Designing a minibinder against a DUF4180 domain-containing protein

The target is a DUF4180 domain-containing protein from Bacteroidota.

Target sequence: MEIKIHSFNDLQIAEILAEGIVIATIEDGTDLAGTVYYQGVDNLLVYEKNITPAFFDLTTGMAGEILQKFSNFRLRLAIIGDFSTYSGKSIRDFMVESNRTGHIHFVASKAEAIEKLSA

Starting binder sequence: GLTDEEFERLFDAAVDEVEADVKAGKLDAEELKRSGPDGVLRAAKEPFERVAKKYGVKGEDLQKLRAMFVKGTKRLFIKVKRKI

A model of the two together, with the target as the first chain:
Amino acid sequence: MEIKIHSFNDLQIAEILAEGIVIATIEDGTDLAGTVYYQGVDNLLVYEKNITPAFFDLTTGMAGEILQKFSNFRLRLAIIGDFSTYSGKSIRDFMVESNRTGHIHFVASKAEAIEKLSA
Amino acid sequence: GLTDEEFERLFDAAVDEVEADVKAGKLDAEELKRSGPDGVLRAAKEPFERVAKKYGVKGEDLQKLRAMFVKGTKRLFIKVKRKI
Repeated sequence: MEIKIHSFNDLQIAEILAEGIVIATIEDGTDLAGTVYYQGVDNLLVYEKNITPAFFDLTTGMAGEILQKFSNFRLRLAIIGDFSTYSGKSIRDFMVESNRTGHIHFVASKAEAIEKLSA
Repeated sequence: GLTDEEFERLFDAAVDEVEADVKAGKLDAEELKRSGPDGVLRAAKEPFERVAKKYGVKGEDLQKLRAMFVKGTKRLFIKVKRKI
């Protein structure tokens, strides 16, 4: 896993680069939040392909636990992927509400992620 | 590199710096206790940076010390609570 720091005017973003799953457990997600926080960066970019599918199954509680940690550290998160493939009502409603409130941004590209995190 | 014992001393030095910040009025003891492990980890960031700078901790050693704090959040909380 590599953490690449980007600077865009007054915005710093930590992009997570990896070949495989880097968030497989709740602990992985919460450790990542603490790591980014301790590097002095307030914004995190993660690719859907690097997150276990269990995150996107709301019955696991994984997303909620990881989001709470991000909220506790006042970190903003964008997840880049193809979210049009999710058909369950609860996960789709969660993504719509999350995008609306800005808790997590579910986006299709890095450019969109940067745009949303810059707002 | 630093030894395991040296890393432990640096961890404890950062705990002492959190206590010093409480005594100086920079941090509130009751608020830290209520904030739990995550709140204490957040509050320990500046103490951690001061200790790392004071003892010249850089490179791989700095990464290891940072990981020790992030992975040891509950331990950090317990140690800080006992000091304040």

All structures and binding outcomes here are computed predictions, and none has been measured in an experiment.

1. With the starting binder as the reference, what does the replacement R42I in helix 3 do? Result: It is predicted to stabilize the complex, and this design becomes the reference. Arg42 lies against the target's Tyr37, Asn72 and Phe73 and hydrogen-bonds to the Asn72 backbone. Ile42 keeps only the aromatic contacts, which suggests that a compact hydrophobic side chain suits these rings better than a long, charged one. Elsewhere, binder Lys71 gains packing against target Asp31.

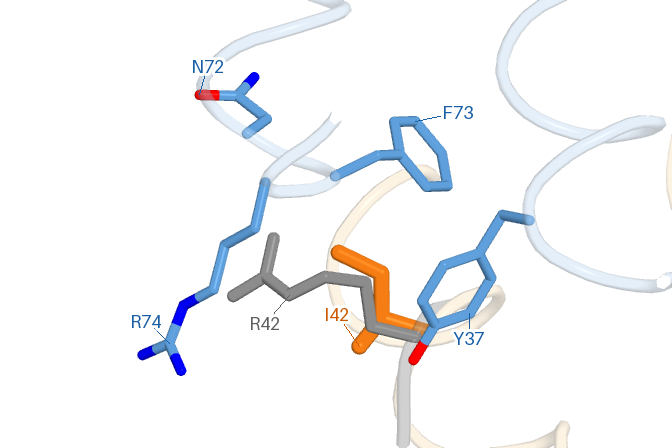
R42I, with the old side chain in gray, the new one in orange, and target residues Tyr37, Asn72, Phe73 and Arg74 in blue. Throughout, dashed lines are the polar contacts of just the one model drawn; the text follows the consensus of the predictions, so the two can differ.

2. How does D38M, also in helix 3, compare? Result: The design underperforms the reference in silico and is set aside. Asp38 touches the target's Lys69 and Phe73, forming a salt bridge with the lysine. Met38 touches both and adds Asn72, but the bridge is gone, as is the packing of binder Lys71 against target Asp31. A nonpolar side chain may be a poor match for the polar groups here.

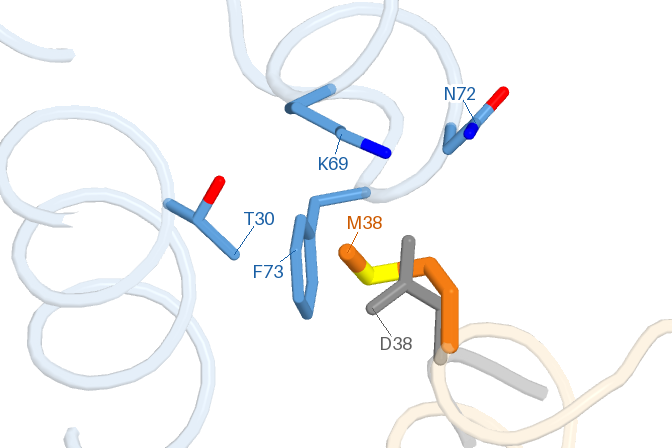
D38M beside target residues Thr30, Lys69, Asn72 and Phe73.

3. What follows from R66I in helix 4? Result: This design outperforms the reference in silico and takes its place, carrying R42I with it. Arg66 rests against the target's Tyr38 and Gln39, whereas Ile66 meets Thr35 and Tyr38. Binder Gln63 also gains a hydrogen bond to target Gln39. The branched hydrocarbon probably fits well between the threonine and the tyrosine ring.

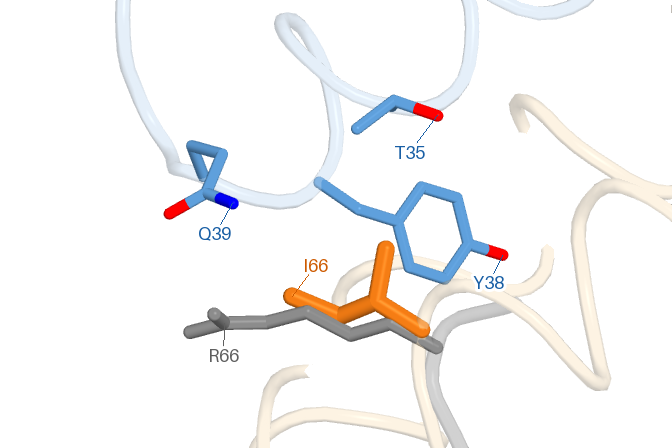
R66I with the target's Thr35, Tyr38 and Gln39.

4. What if the same position takes serine, I66S? Result: The replacement is predicted to destabilize the complex, so Ile66 stays. Ser66 still reaches target Tyr38 but not Thr35, and the hydrogen bond from binder Gln63 to target Gln39 disappears. A new contact between binder Val70 and target Tyr38 apparently cannot make up for the smaller nonpolar surface.

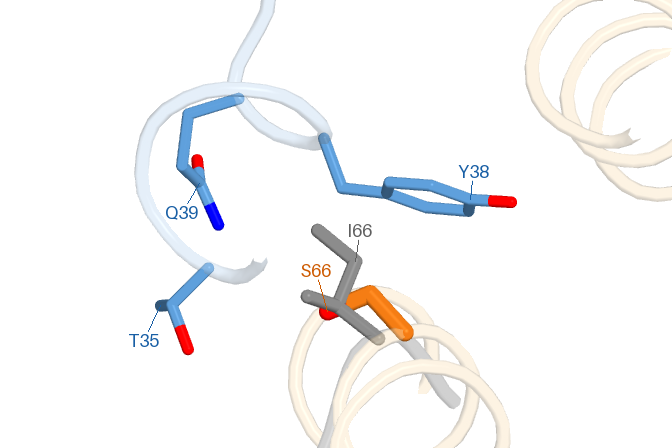
I66S near target residues Thr35, Tyr38 and Gln39.

5. How does the design fare with T3S, in a loop near the binder's N-terminus? Result: It performs about the same in silico, and the reference keeps Thr3. Neither threonine nor serine makes a lasting contact with the target, which probably explains why this exchange of small polar side chains matters so little.

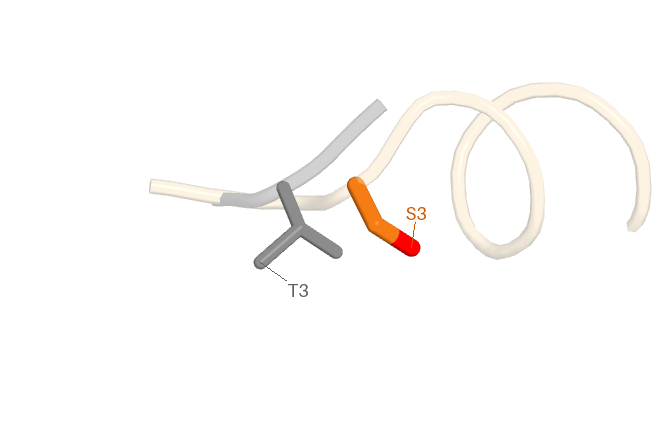
T3S, with no target residue near enough to be drawn.

6. What is the effect of F48L in helix 3? Result: The prediction is a less stable complex, and Phe48 is retained. Both side chains lie against target Tyr38, so the contacts alone do not explain the difference. One possibility is that an aromatic ring offers the tyrosine a broader, better-matched surface than leucine does.

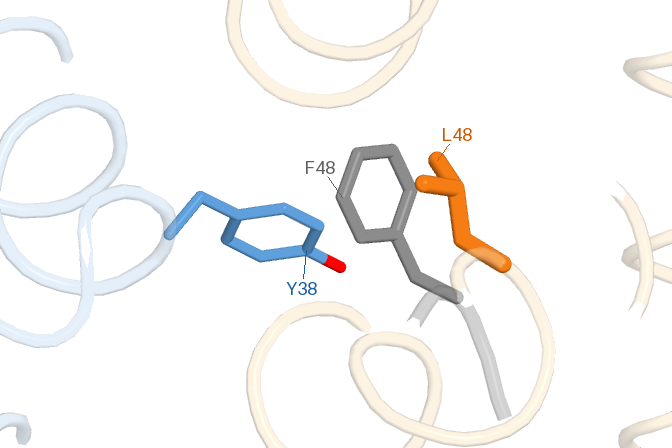
F48L next to the target's Tyr38.

7. What does glutamine do at position 38, in D38Q? Result: Predicted stability is about unchanged, and Asp38 stays. In the reference, Asp38 touches target Lys69 and forms a salt bridge with it. Gln38 instead hydrogen-bonds to target Asn72 and rests against Asn72 and Phe73. Taken with D38M, this suggests that a polar interaction is useful here, but that it need not be a salt bridge.

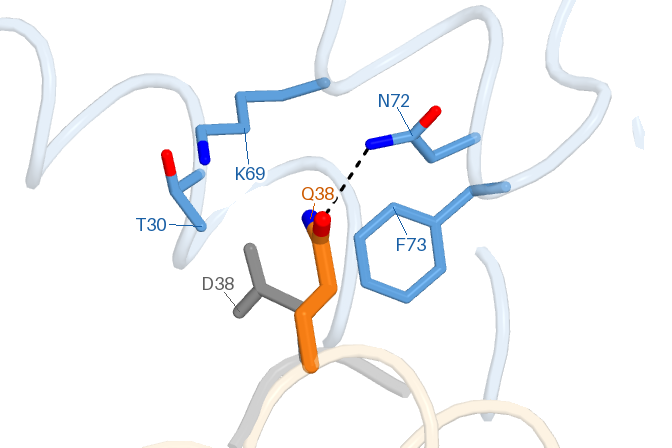
D38Q among target residues Thr30, Lys69, Asn72 and Phe73.

8. How does I42T in helix 3 compare with the reference? Result: It underperforms in silico and is not kept. Like Ile42, Thr42 touches target Tyr37 and shares a backbone hydrogen bond with it, but the contact with target Phe73 is lost. Threonine is branched like isoleucine, yet it seems too short and polar to cover both rings.

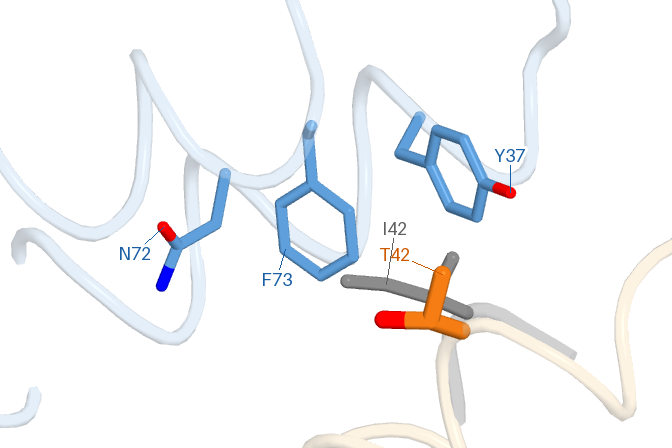
I42T with the target's Tyr37, Asn72 and Phe73.

9. What happens with Q63M in helix 4? Result: The design is roughly level with the reference in silico, so Gln63 remains. Its hydrogen bond to target Gln39 gives way to packing between methionine and that same residue. Either the interactions are of similar value, or neither contributes much.

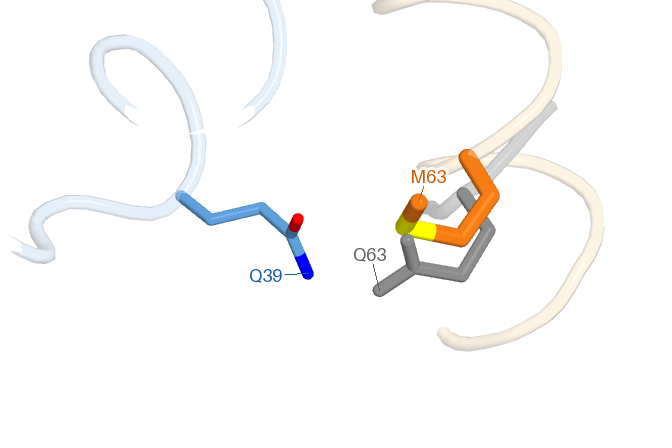
Q63M beside target Gln39.

10. What does K45V do in helix 3? Result: It is predicted to destabilize the complex, and the reference stands. Lys45 lies along the target's Tyr37 and Tyr38, with a backbone hydrogen bond to Tyr38. Val45 touches both tyrosines but lacks that bond, and the backbone hydrogen bond between binder Ile42 and target Tyr37 also goes. Short, branched valine, which is less at home in a helix, may alter how this stretch sits on the target.

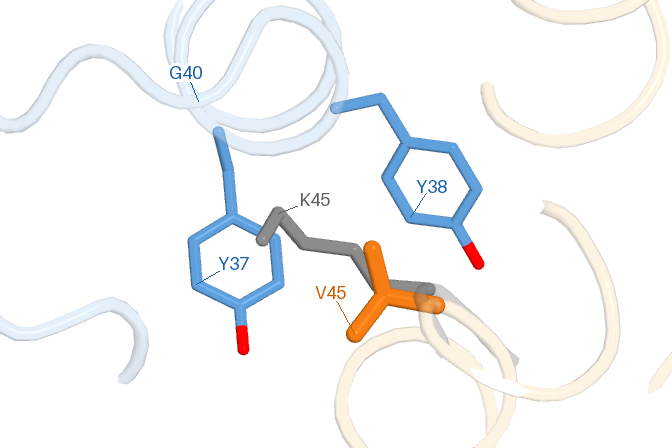
K45V near target residues Tyr37, Tyr38 and Gly40.

11. How does the complex respond to V70R in helix 4? Result: The design underperforms by a wide margin in silico and is dropped. Val70 sits against the target's Asp31 and Gly34. With Arg70 the binder cannot be placed reliably, so its contacts are unknown. Because glycine has no side chain, the helices can approach closely here, perhaps leaving too little room for arginine.

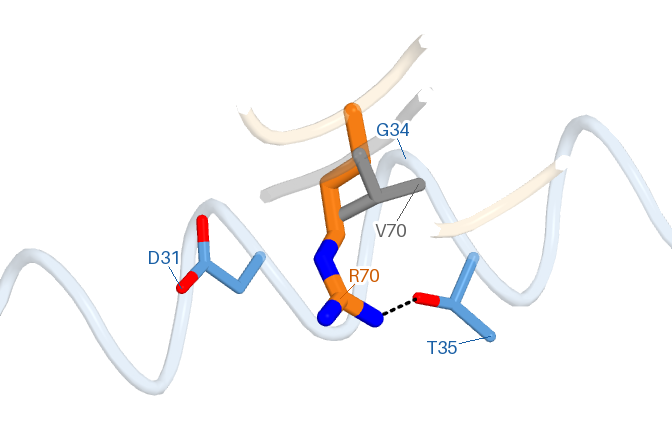
V70R with the target's Asp31, Gly34 and Thr35.

12. What about proline at position 42, I42P? Result: This replacement is predicted to destabilize the complex greatly, and Ile42 stays. Pro42 keeps the contact with target Phe73 but loses both the packing and the backbone hydrogen bond with Tyr37. Binder Asp38 also stops packing against target Lys69. Proline lacks a backbone amide hydrogen and probably distorts helix 3.

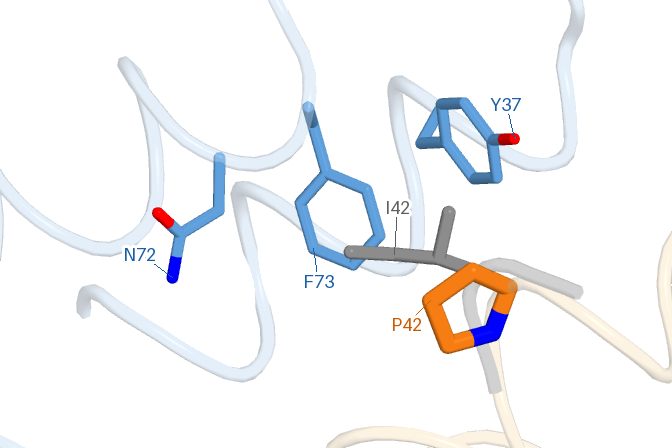
I42P beside target residues Tyr37, Asn72 and Phe73.

13. How does a negative charge fare there, in I42E? Result: The design underperforms in silico, leaving the reference as it is. Glu42 preserves the contacts with target Tyr37 and Phe73, including the backbone hydrogen bond, and adds a salt bridge to target Arg74. However, binder Leu41 loses touch with target Phe73. The new bridge may not repay that loss and the cost of placing a charge against aromatic rings.

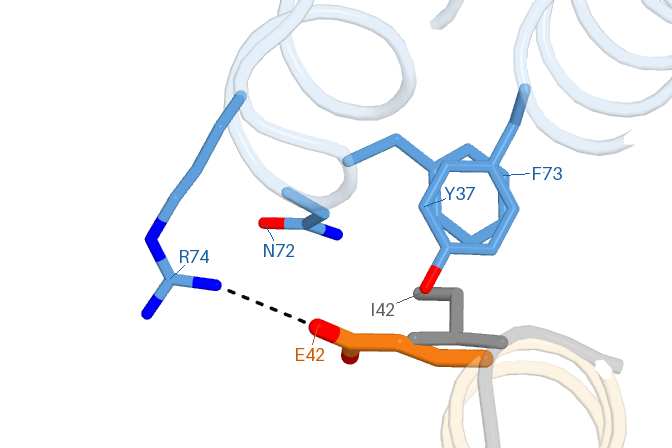
I42E among the target's Tyr37, Asn72, Phe73 and Arg74.

14. What comes of K71F in helix 4? Result: A large destabilization of the complex is predicted, so Lys71 is kept. The lysine rests against target Asp31 and forms a salt bridge with it, while the Phe71 design yields no dependable binding arrangement. Phenylalanine cannot pair with a carboxylate, so the missing charge is a plausible cause, though the ring's bulk may also matter.

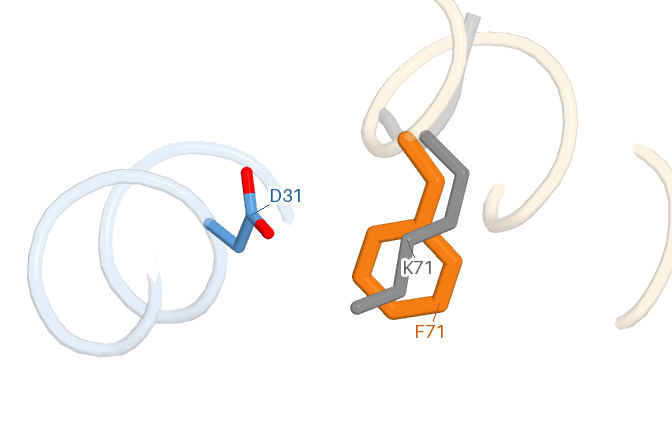
K71F next to target Asp31.

15. What is the effect of T73R, also in helix 4? Result: The design far outperforms the reference in silico and replaces it, retaining R42I and R66I. Thr73 has no consistent contact with the target. Arg73 forms salt bridges with the target's Glu27 and Asp31 and lies against Thr30. Its length and positive charge appear to suit this acidic patch, outweighing the loss of packing between binder Asp38 and target Lys69.

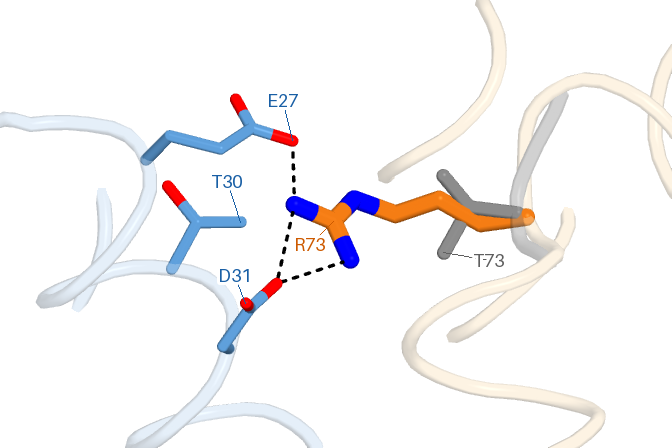
T73R with target residues Glu27, Thr30 and Asp31.

16. What happens when I42R returns the starting residue to this reference? Result: It is predicted to destabilize the complex severely and is not carried forward. Ile42 now touches the target's Tyr37, Asn72 and Phe73, with a backbone hydrogen bond to Tyr37. Arg42 holds only Phe73, and the binder shifts on the target. This again points to a preference for a compact hydrophobic side chain.

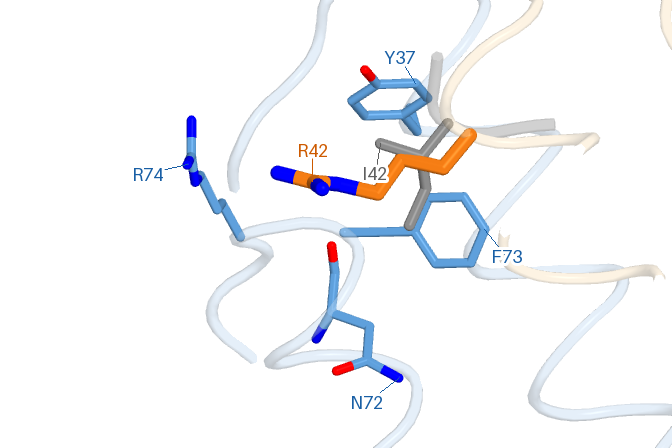
I42R near the target's Tyr37, Asn72, Phe73 and Arg74.

17. How does serine compare at binder position 73, in R73S? Result: The design underperforms in silico, and Arg73 stays. Ser73 makes no persistent target contact, giving up the salt bridges to Glu27 and Asp31 and the packing against Thr30. Binder Asp38 regains its packing against target Lys69, apparently without making up the difference. Like threonine, serine seems too short to reach the acidic patch.

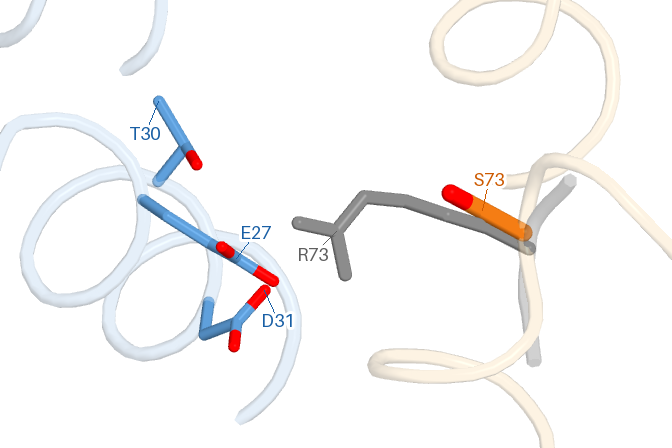
R73S beside target residues Glu27, Thr30 and Asp31.

18. What does A44V do in helix 3? Result: No clear change in stability is predicted, and the reference keeps Ala44. Alanine and valine both merely graze target Tyr38, so the extra hydrophobic bulk seems to add little to the interface.

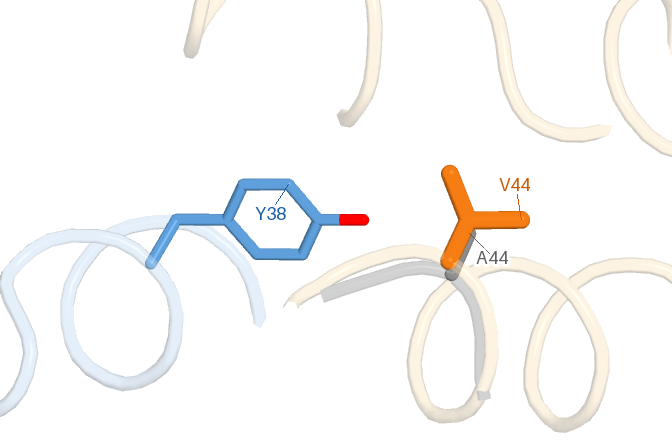
A44V with the target's Tyr38.

The best design overall is design 15, which carries R42I, R66I and T73R. It far outperforms the starting binder in silico, and its interface is predicted with confidence.

Final binder sequence: GLTDEEFERLFDAAVDEVEADVKAGKLDAEELKRSGPDGVLIAAKEPFERVAKKYGVKGEDLQKLIAMFVKGRKRLFIKVKRKI

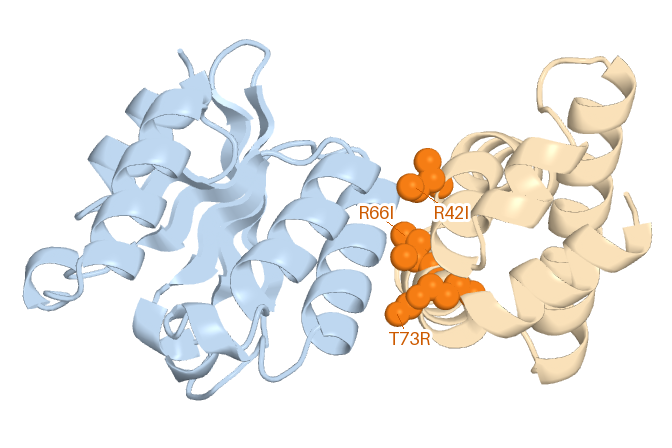
The whole final complex, with the target in pale blue, the binder in pale orange, and the side chains that differ from the start as orange spheres.

For this target, the predictions favor a binder that combines hydrophobic packing with well-placed positive charge. The target's Tyr37, Tyr38 and Phe73 form an aromatic surface, covered by the binder's Leu41, Ile42, Lys45, Phe48, Ile66 and Phe69. Among the residues tried, isoleucine is preferred at 42 and 66, phenylalanine at 48, and long, flexible lysine at 45. The target's acidic Glu27 and Asp31 call for long, positive side chains, with binder Lys71 pairing with Asp31 and binder Arg73 with both. Nearby, compact Val70 on the binder fits against target Gly34. Binder position 38 appears to prefer a polar residue, either aspartate or glutamine, while positions 3, 44 and 63 tolerate the replacements tried.

The predictions argue against charged or polar residues or proline at binder position 42, methionine at 38, valine at 45, leucine at 48, serine or arginine at 66, and short side chains at 73. Arginine at 70 and phenylalanine at 71 are especially disfavored, since each leaves the binder without a reliably modelled place on the target.